The site on the bacterial signal transduction protein TRAP poses a mixed chemical problem: a binder has to cover a cluster of aromatic and methionine side chains while accommodating the lysines and acidic residues nearby. Here the binder is a nanobody, and each step is compared with the baseline, meaning the best design so far. All structures and binding outcomes are computed from models of the complex rather than measured.

Target sequence: MYIVTNRIKMKKGFAEKFAPMFTKGGALQEMKGFIKVETWNIQDIEDNDELHVNMWWETLEDFEVWKNSDAFKQAHNRGDSSKDQGESPMLGSEIVVAKVETTTE

Starting nanobody: QVQLVQSGGGLVQAGGSLRLSCAASVRISDLLLIGWYRQAPGKQRELVADIDSDAGADYADSGKGRFTISRDNAKNTVYLQMNRLKPEDTAVYYCHALAFGFDLFEAWGQGTQVTVSS

Co-folded model of the target and the binder:
């Protein structure tokens, strides 16, 4: 079992606004091997917000199928958007992949 | 690549109305959020209104009560109806979309000038 986390930095105040959008029902929740998605609003940060979008997958292969089916994944190519001098609420992101080795409940 | 194509701006006298349109190259029901920002000369771009996949709308105070955001999923288009326009509403209006995939993605429209004369 694997956890894939997107660590998203955003302008202050936006983590609460955007968190519900990541846990709405949709195509992700119907993918083979998808277990759950959960958002974490990281506490004790002064200058910005940080939202962690955590996805649990049975296998990395199942995650890769979803990742490669993502219609928007190449949208980072720009060309048309005005770039921004602080207009976007997003400041950056980082992906972390972890294998769950042990669990207790 | 998500593309957002805008239309509907122009020059209007104070008290008038305009309707902005934003057509998306993908189904707007697949977007987390789509809406409008505006940028007046010398100012930073600010939110005007947005609408989520469940048709929940959010409005900035500057246009609340005068502006209405709506969507037509069959046409992949979002509309901003702007009524009782004021000279202070003069700006370039940008369509903006957020989508969730492996990463969070942003797309911006090309911008539409709205000019409100007194």
């Amino acid at each position: 079992m694997y956890i894939v986390t997107n660590r998203i930095k955003m302008k202050k105040g936006f983590a609460e606004k955007f968190a519900p959008m990541f846990t709405k029902g949709g195509a992700l929740q119907e993918m083979k091997g998808f277990i759950k998605v959960e958002t974490w609003n990281i506490q004790d940060i002064e200058d910005n917000d940080e939202l962690h979008v955590n996805m649990w997958w049975e296998t990395l292969e199942d995650f890769e199928v979803w990742k490669n089916s993502d219609a928007f994944k190449q949208a980072h190519n720009r060309g048309d958007s005005s770039k921004d001098q602080g207009e976007s609420p997003m400041l950056g992101s980082e992906i972390v992949v972890a294998k769950v080795e042990t669990t207790t409940e | 690549q998500v593309q957002l194509v805008q239309s509907g701006g122009g020059l209007v006298q104070a008290g008038g109305s305009l309707r902005l349109s934003c057509a998306a190259s993908v189904r707007i029901s697949d977007l987390l959020l789509i809406g409008w920002y505006r940028q007046a000369p010398g100012k930073q771009r600010e939110l005007v209104a947005d609408i989520d996949s469940d048709a929940g709308a959010d409005y900035a105070d500057s246009g609340k009560g005068r502006f209405t955001i709506s969507r037509d999923n069959a046409k992949n288009t979002v509309y901003l109806q702007m009524n009782r326009l004021k000279p202070e509403d003069t700006a370039v209006y940008y369509c903006h979309a957020l989508a969730f995939g492996f990463d969070l993605f942003e797309a911006w429209g090309q911008g539409t000038q709205v000019t409100v004369s007194s």

Numbering runs sequentially along each chain, not by an antibody scheme, and every change is in the nanobody. At the outset, its CDR3 sets F100, F102 and L104 against hydrophobic target residues, CDR1 covers the region around target M21, and CDR2 aspartates pair with target K17 and K24.

Step 1 makes G101I and E106Q, and predicted binding is weaker. In the baseline, G101 grazes target W66 and D70, while E106 hydrogen-bonds to target S88 and rests on M90. The variant cannot be placed reliably, so lost glycine flexibility and lost charge are only possible explanations.

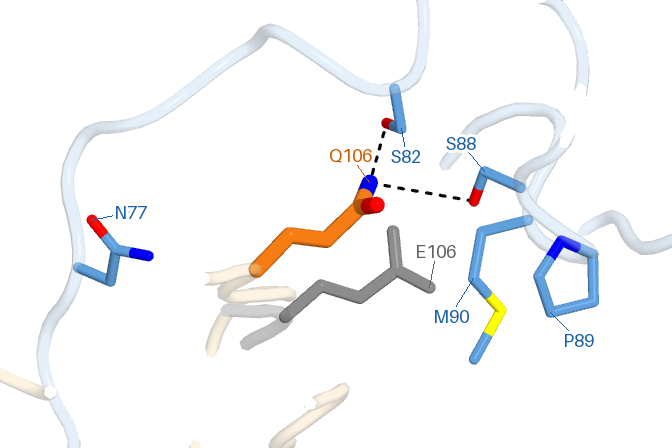
E106Q near target S88 and M90, with the old side chain gray, the new one orange and target residues blue. Dashes in these pictures mark polar contacts in a single prediction; a bond that most other predictions lack is treated as absent in the text.

Step 2, D58N with F100R, is predicted to bind worse. D58 normally forms a salt bridge with target K17, and F100 sits against target F22, V53 and W66. The new geometry is uncertain, but neutralizing the acid and putting a charge among hydrophobic groups could each be costly.

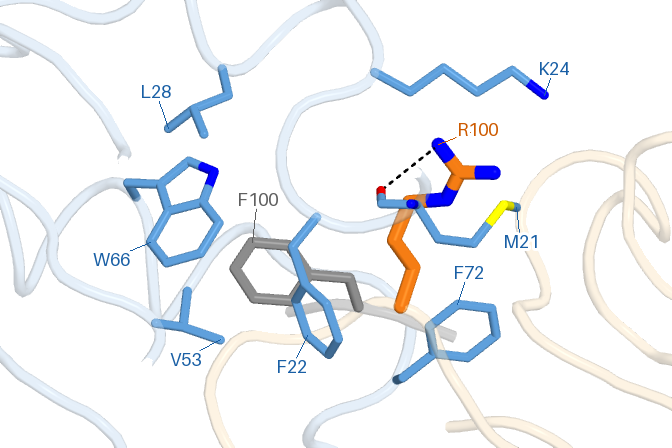
F100R among target F22, V53 and W66.

Step 3 combines F100L and L104F, leaving predicted affinity about the same. L100 keeps target F22 but loses V53 and W66, while F104 keeps target I8 and M90 and trades F22 for G92 and S93. Growth at one position may offset shrinkage at the other. Neither change is kept.

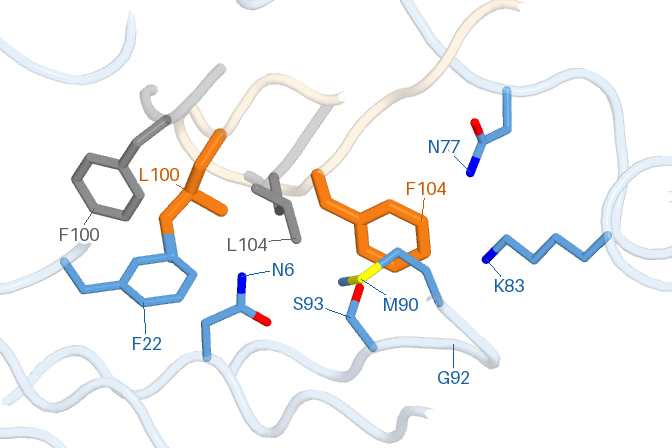
L104F and F100L with target F22, M90, G92 and S93.

With D52N and D58Y in step 4, predicted affinity decreases. These changes remove the CDR2 charges that pair with target K24 and K17, respectively. Weaker attraction to the lysines is a reasonable inference, although the model gives no dependable new contacts.

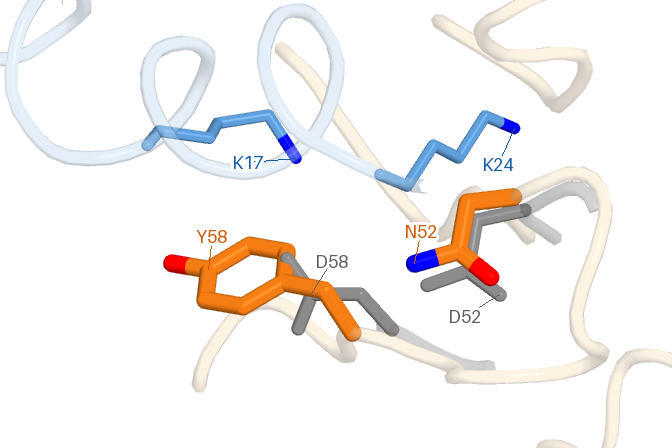
D52N and D58Y beside target K17 and K24.

Step 5 introduces D30E and F100Y, and predicted binding is essentially unchanged. Either acid at position 30 only brushes target F72. Y100 holds target F22 and V53 but loses W66, while elsewhere nanobody Q1 and H96 pick up target R78 and P89. The added hydroxyl seems tolerated, and the starting design remains the baseline.

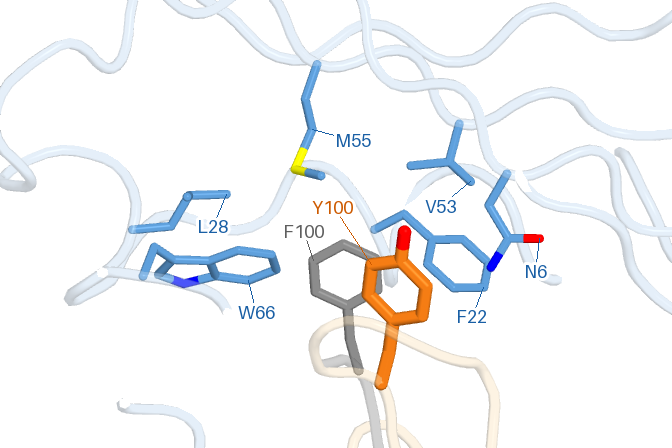
F100Y with target F22, V53 and W66.

In step 6, L33F and F102Y are predicted to boost binding. Both keep their partners: F33 lies on target F18 and M21, and Y102 meets target F63, K67 and I95, with a backbone hydrogen bond to D70. Nanobody H96 also gains contact with target P89. The larger side chains may fill the same sites more fully, though their contributions cannot be separated. Both enter the baseline.

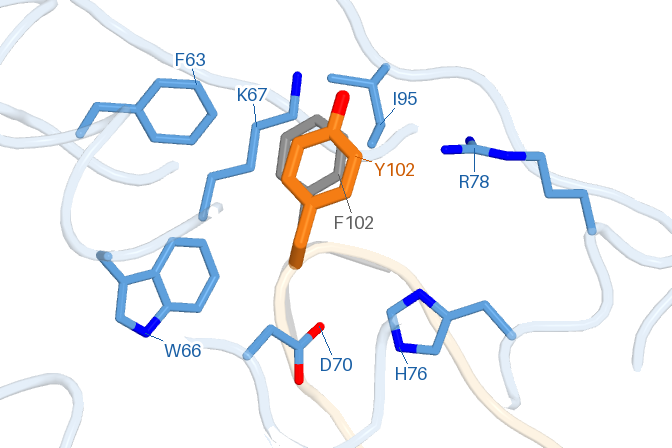
F102Y with target F63, K67, D70 and I95.

Step 7 brings D52A and F100S, and the design is predicted to bind worse. A52 gives up the salt bridge to target K24, and S100 reaches target F22 but no longer V53. The contact of H96 with target P89 and the backbone bond from Y102 to target D70 also disappear. Lost charge pairing and an underfilled hydrophobic pocket are both plausible causes.

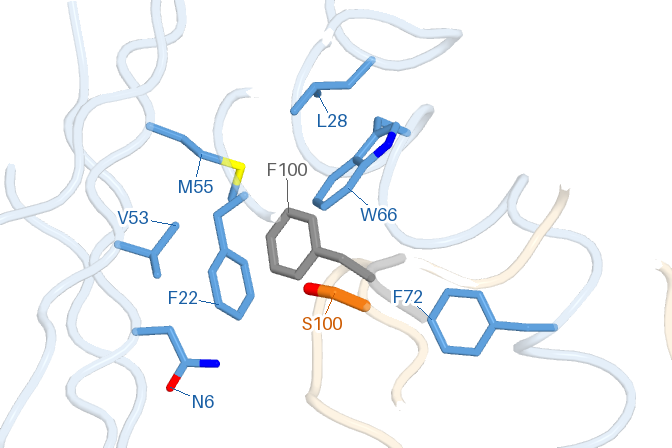
F100S with target F22, L28 and V53.

Predicted binding is weaker in step 8, which makes L32Y and D58I. Baseline L32 lies against target M21 and F22, where tyrosine may be too bulky, and isoleucine cannot replace the salt bridge from D58 to target K17. Without a trustworthy pose, both ideas remain tentative.

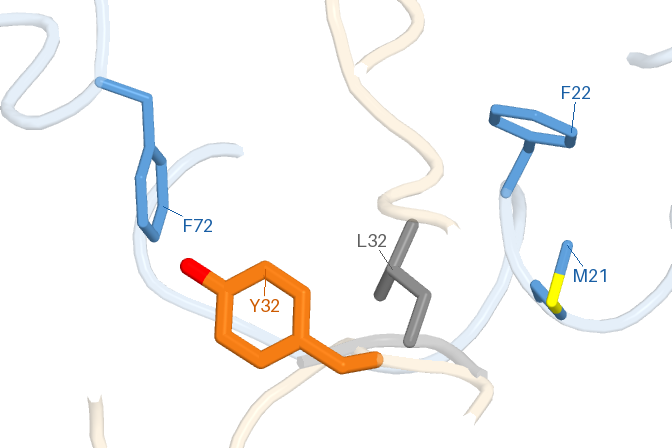
L32Y laid onto the earlier design's pose, near target M21, F22 and F72.

Step 9 pairs A99S with Y102M, and predicted affinity decreases. S99 loses alanine's steady contact with target F72. M102 keeps target F63 and I95 and adds V4, N6, M55 and W66, but leaves K67 and the backbone bond to D70. A flexible chain can touch more neighbors without necessarily fitting as well as a ring, although A99S may be responsible instead.

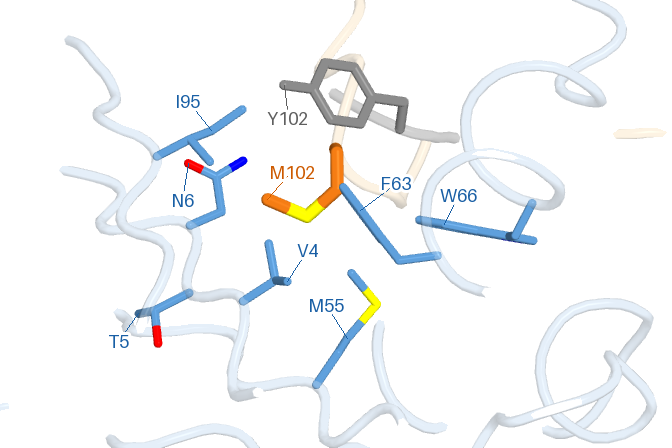
Y102M among target V4, M55, F63, W66 and I95.

Step 10 makes D58A, G101F and E106S, and is predicted to bind far worse. It removes the acids that engage target K17 and S88 and inserts a ring where glycine skims target W66 and D70. No reliable arrangement emerges to show which matters most.

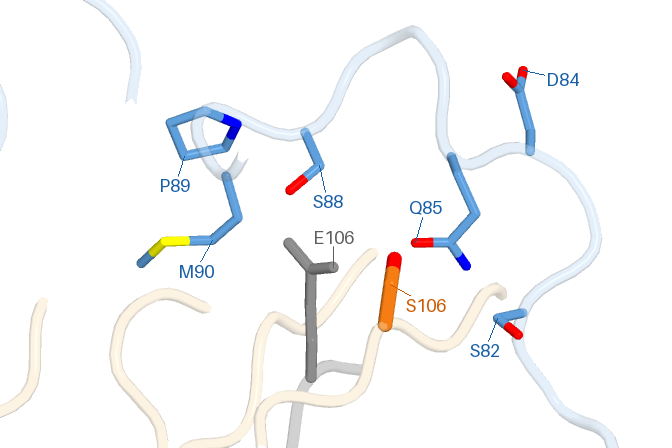
E106S near target S88, P89 and M90.

Step 11 makes F33V, F100W and D103W, and predicted affinity increases. W100 keeps target F22 and V53 and extends to L28, M55 and W66, suggesting that the indole fills the pocket more completely. D103 had only glancing contacts, whereas W103 lies against target K73, H76 and I95 and makes a backbone hydrogen bond to D70. V33 keeps target M21 but loses F18, and H96 leaves target P89. The added CDR3 packing probably outweighs these losses, and all three changes are carried forward.

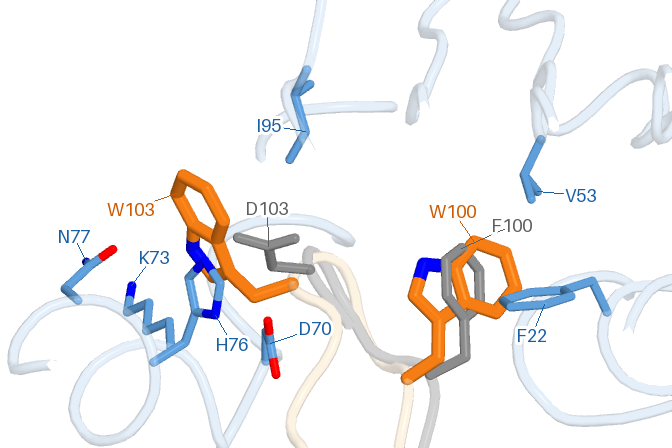
F100W and D103W with target F22, V53, D70, K73, H76 and I95.

In step 12, D58E and L104R are predicted to diminish binding sharply. E58 still pairs with target K17, but R104 abandons leucine's site on target I8, F22 and M90 for F72 and A75. The pose shifts: nanobody F105 moves onto target I8 and M90, V33 loses target M21, and W103 loses target H76 and I95. This looks like a loop rearranging to avoid burying a charge.

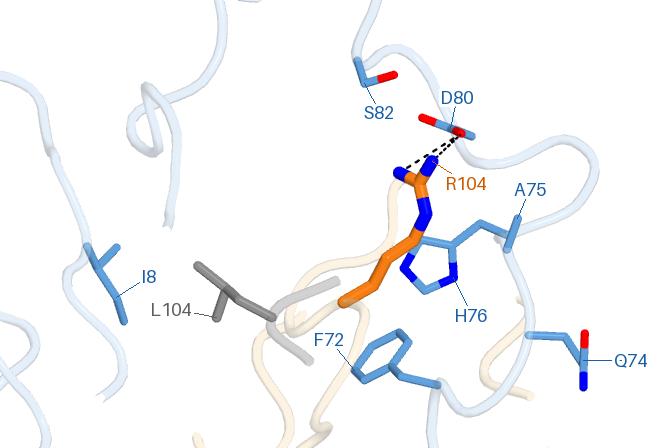
L104R with target I8, F72 and A75.

Step 13, S53Y with L98R, gives much weaker predicted binding. Baseline S53 hardly reaches target K24, whereas L98 nestles against target F18 and M90. Arginine on that nonpolar patch is the likelier problem, but the variant's placement is uncertain and the tyrosine could contribute.

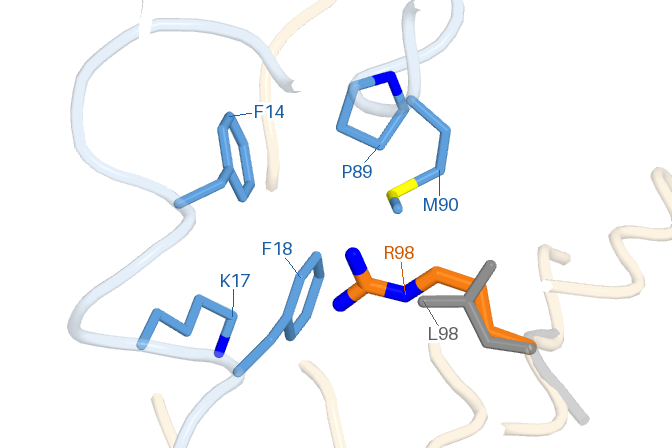
L98R laid onto the earlier design's pose, near target F18 and M90.

With A99T, G101R and Y102M, step 14 is predicted to bind worse. T99 retains target F72, and R101 makes fuller contact with target W66 and D70 than glycine does. M102 keeps target F63, K67, I95 and a backbone bond to N6, but loses W66 and D70. As in step 9, a preference for a ring at 102 is suggested without being isolated.

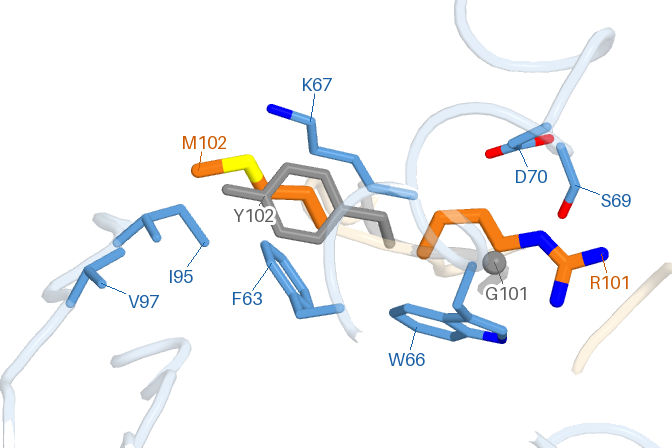
Y102M and G101R with target F63, W66, K67, D70 and I95.

Step 15 introduces L32I, D50E and G101R, and predicted affinity decreases greatly. The changes alter branching against target M21 and F22, lengthen an acid paired with target K17, and replace the glycine beside target W66 and D70. The modeled complex is too uncertain to assign a cause.

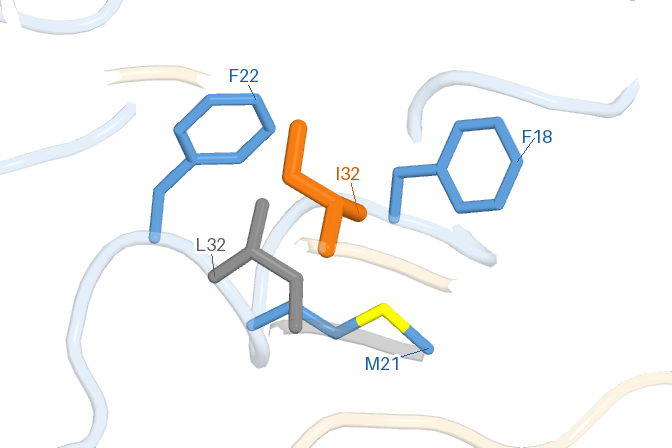
L32I beside target F18, M21 and F22.

In step 16, V33T and L104T are predicted to diminish binding. T33 still touches target M21, but T104 exchanges leucine's packing against target I8, F22 and M90 for a hydrogen bond to N6. That bond apparently does not repay the lost hydrophobic burial.

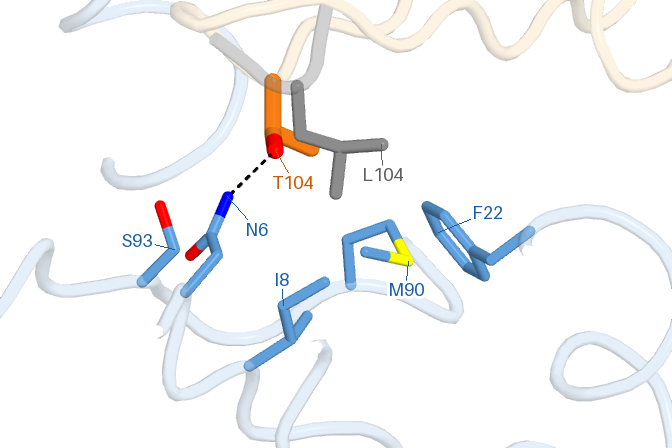
L104T with target N6, I8, F22 and M90.

Step 17 combines D50R and D52G, and predicted binding is far weaker. The baseline aspartates form salt bridges with target K17 and K24. The new pose is unresolved, but reversing one charge and deleting the other would be expected to spoil that complementarity.

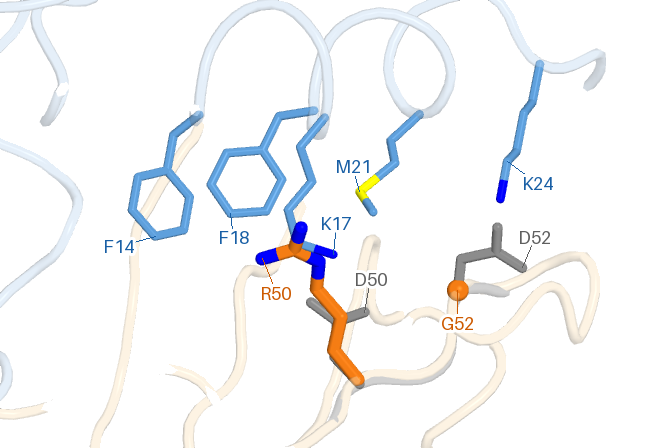
D50R and D52G laid onto the earlier design's pose, near target K17 and K24.

Step 18 makes D50E and A107L, and the result is predicted to bind much worse. E50 preserves the bridge to target K17, and neither residue at 107 steadily touches the target. Nanobody L31 gains target F72, while Y37, R45 and W103 lose interactions with target P89, E87 and H76, respectively. These scattered differences do not clearly explain so large a drop.

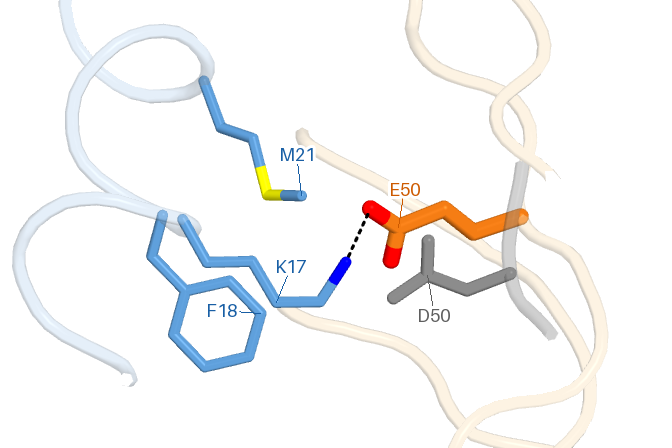
D50E with target K17, F18 and M21.

Step 19 pairs W103V with F105R, and predicted binding is stronger. F105 lay against target F72, A75 and S81; R105 keeps F72 while forming a salt bridge to D70 and a hydrogen bond to H76. V103 gives up tryptophan's contacts, and Y102 loses its backbone bond to target D70. Arginine's new polar partners plausibly more than compensate, though neither change is tested alone. Both are kept.

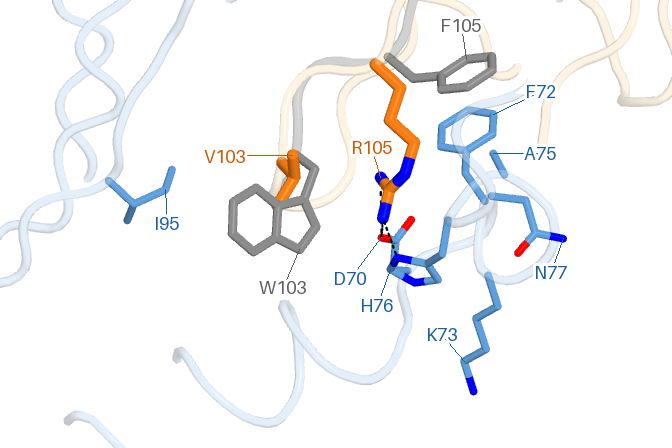
F105R and W103V with target D70, F72, H76 and I95.

The best design overall therefore carries L33V, F100W, F102Y, D103V and F105R. It is predicted to bind far better than the start, with moderate confidence in the modeled interface.

Final nanobody: QVQLVQSGGGLVQAGGSLRLSCAASVRISDLLVIGWYRQAPGKQRELVADIDSDAGADYADSGKGRFTISRDNAKNTVYLQMNRLKPEDTAVYYCHALAWGYVLREAWGQGTQVTVSS

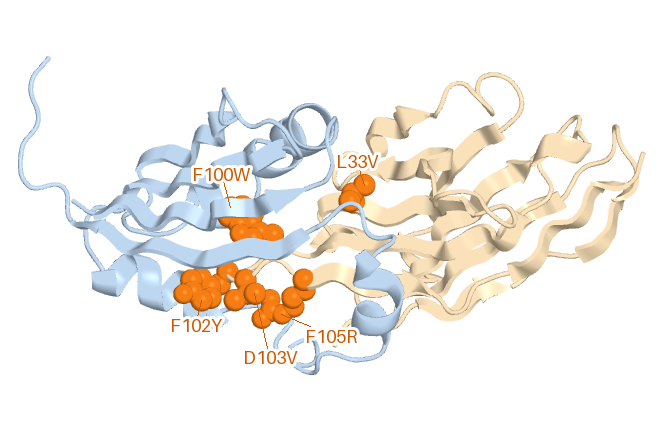
The final complex, with the target pale blue, the nanobody pale orange and side chains that differ from the start as orange spheres.

Because changes always come in groups, the preferences at individual positions are inferences. The predictions favor a hydrophobic CDR3 core: a large aromatic at 100 against target F22, L28, V53, M55 and W66, an aromatic at 102 against target F63, K67 and I95, and nonpolar residues such as leucine at 98 and 104 around target M90. Nanobody positions 32 and 33 extend that surface over target M21, while 103 need not touch the target.

Around this core, the predictions favor charges with matching partners: aspartates at 50, 52 and 58 for target K17 and K24, arginine at 105 for target D70 and H76, and glutamate at 106 for target S88. They disfavor arginine at 98, 100 or 104, small polar residues at 100 or 104, bulky replacements for G101, and disturbing the CDR2 acids that meet the target's lysines.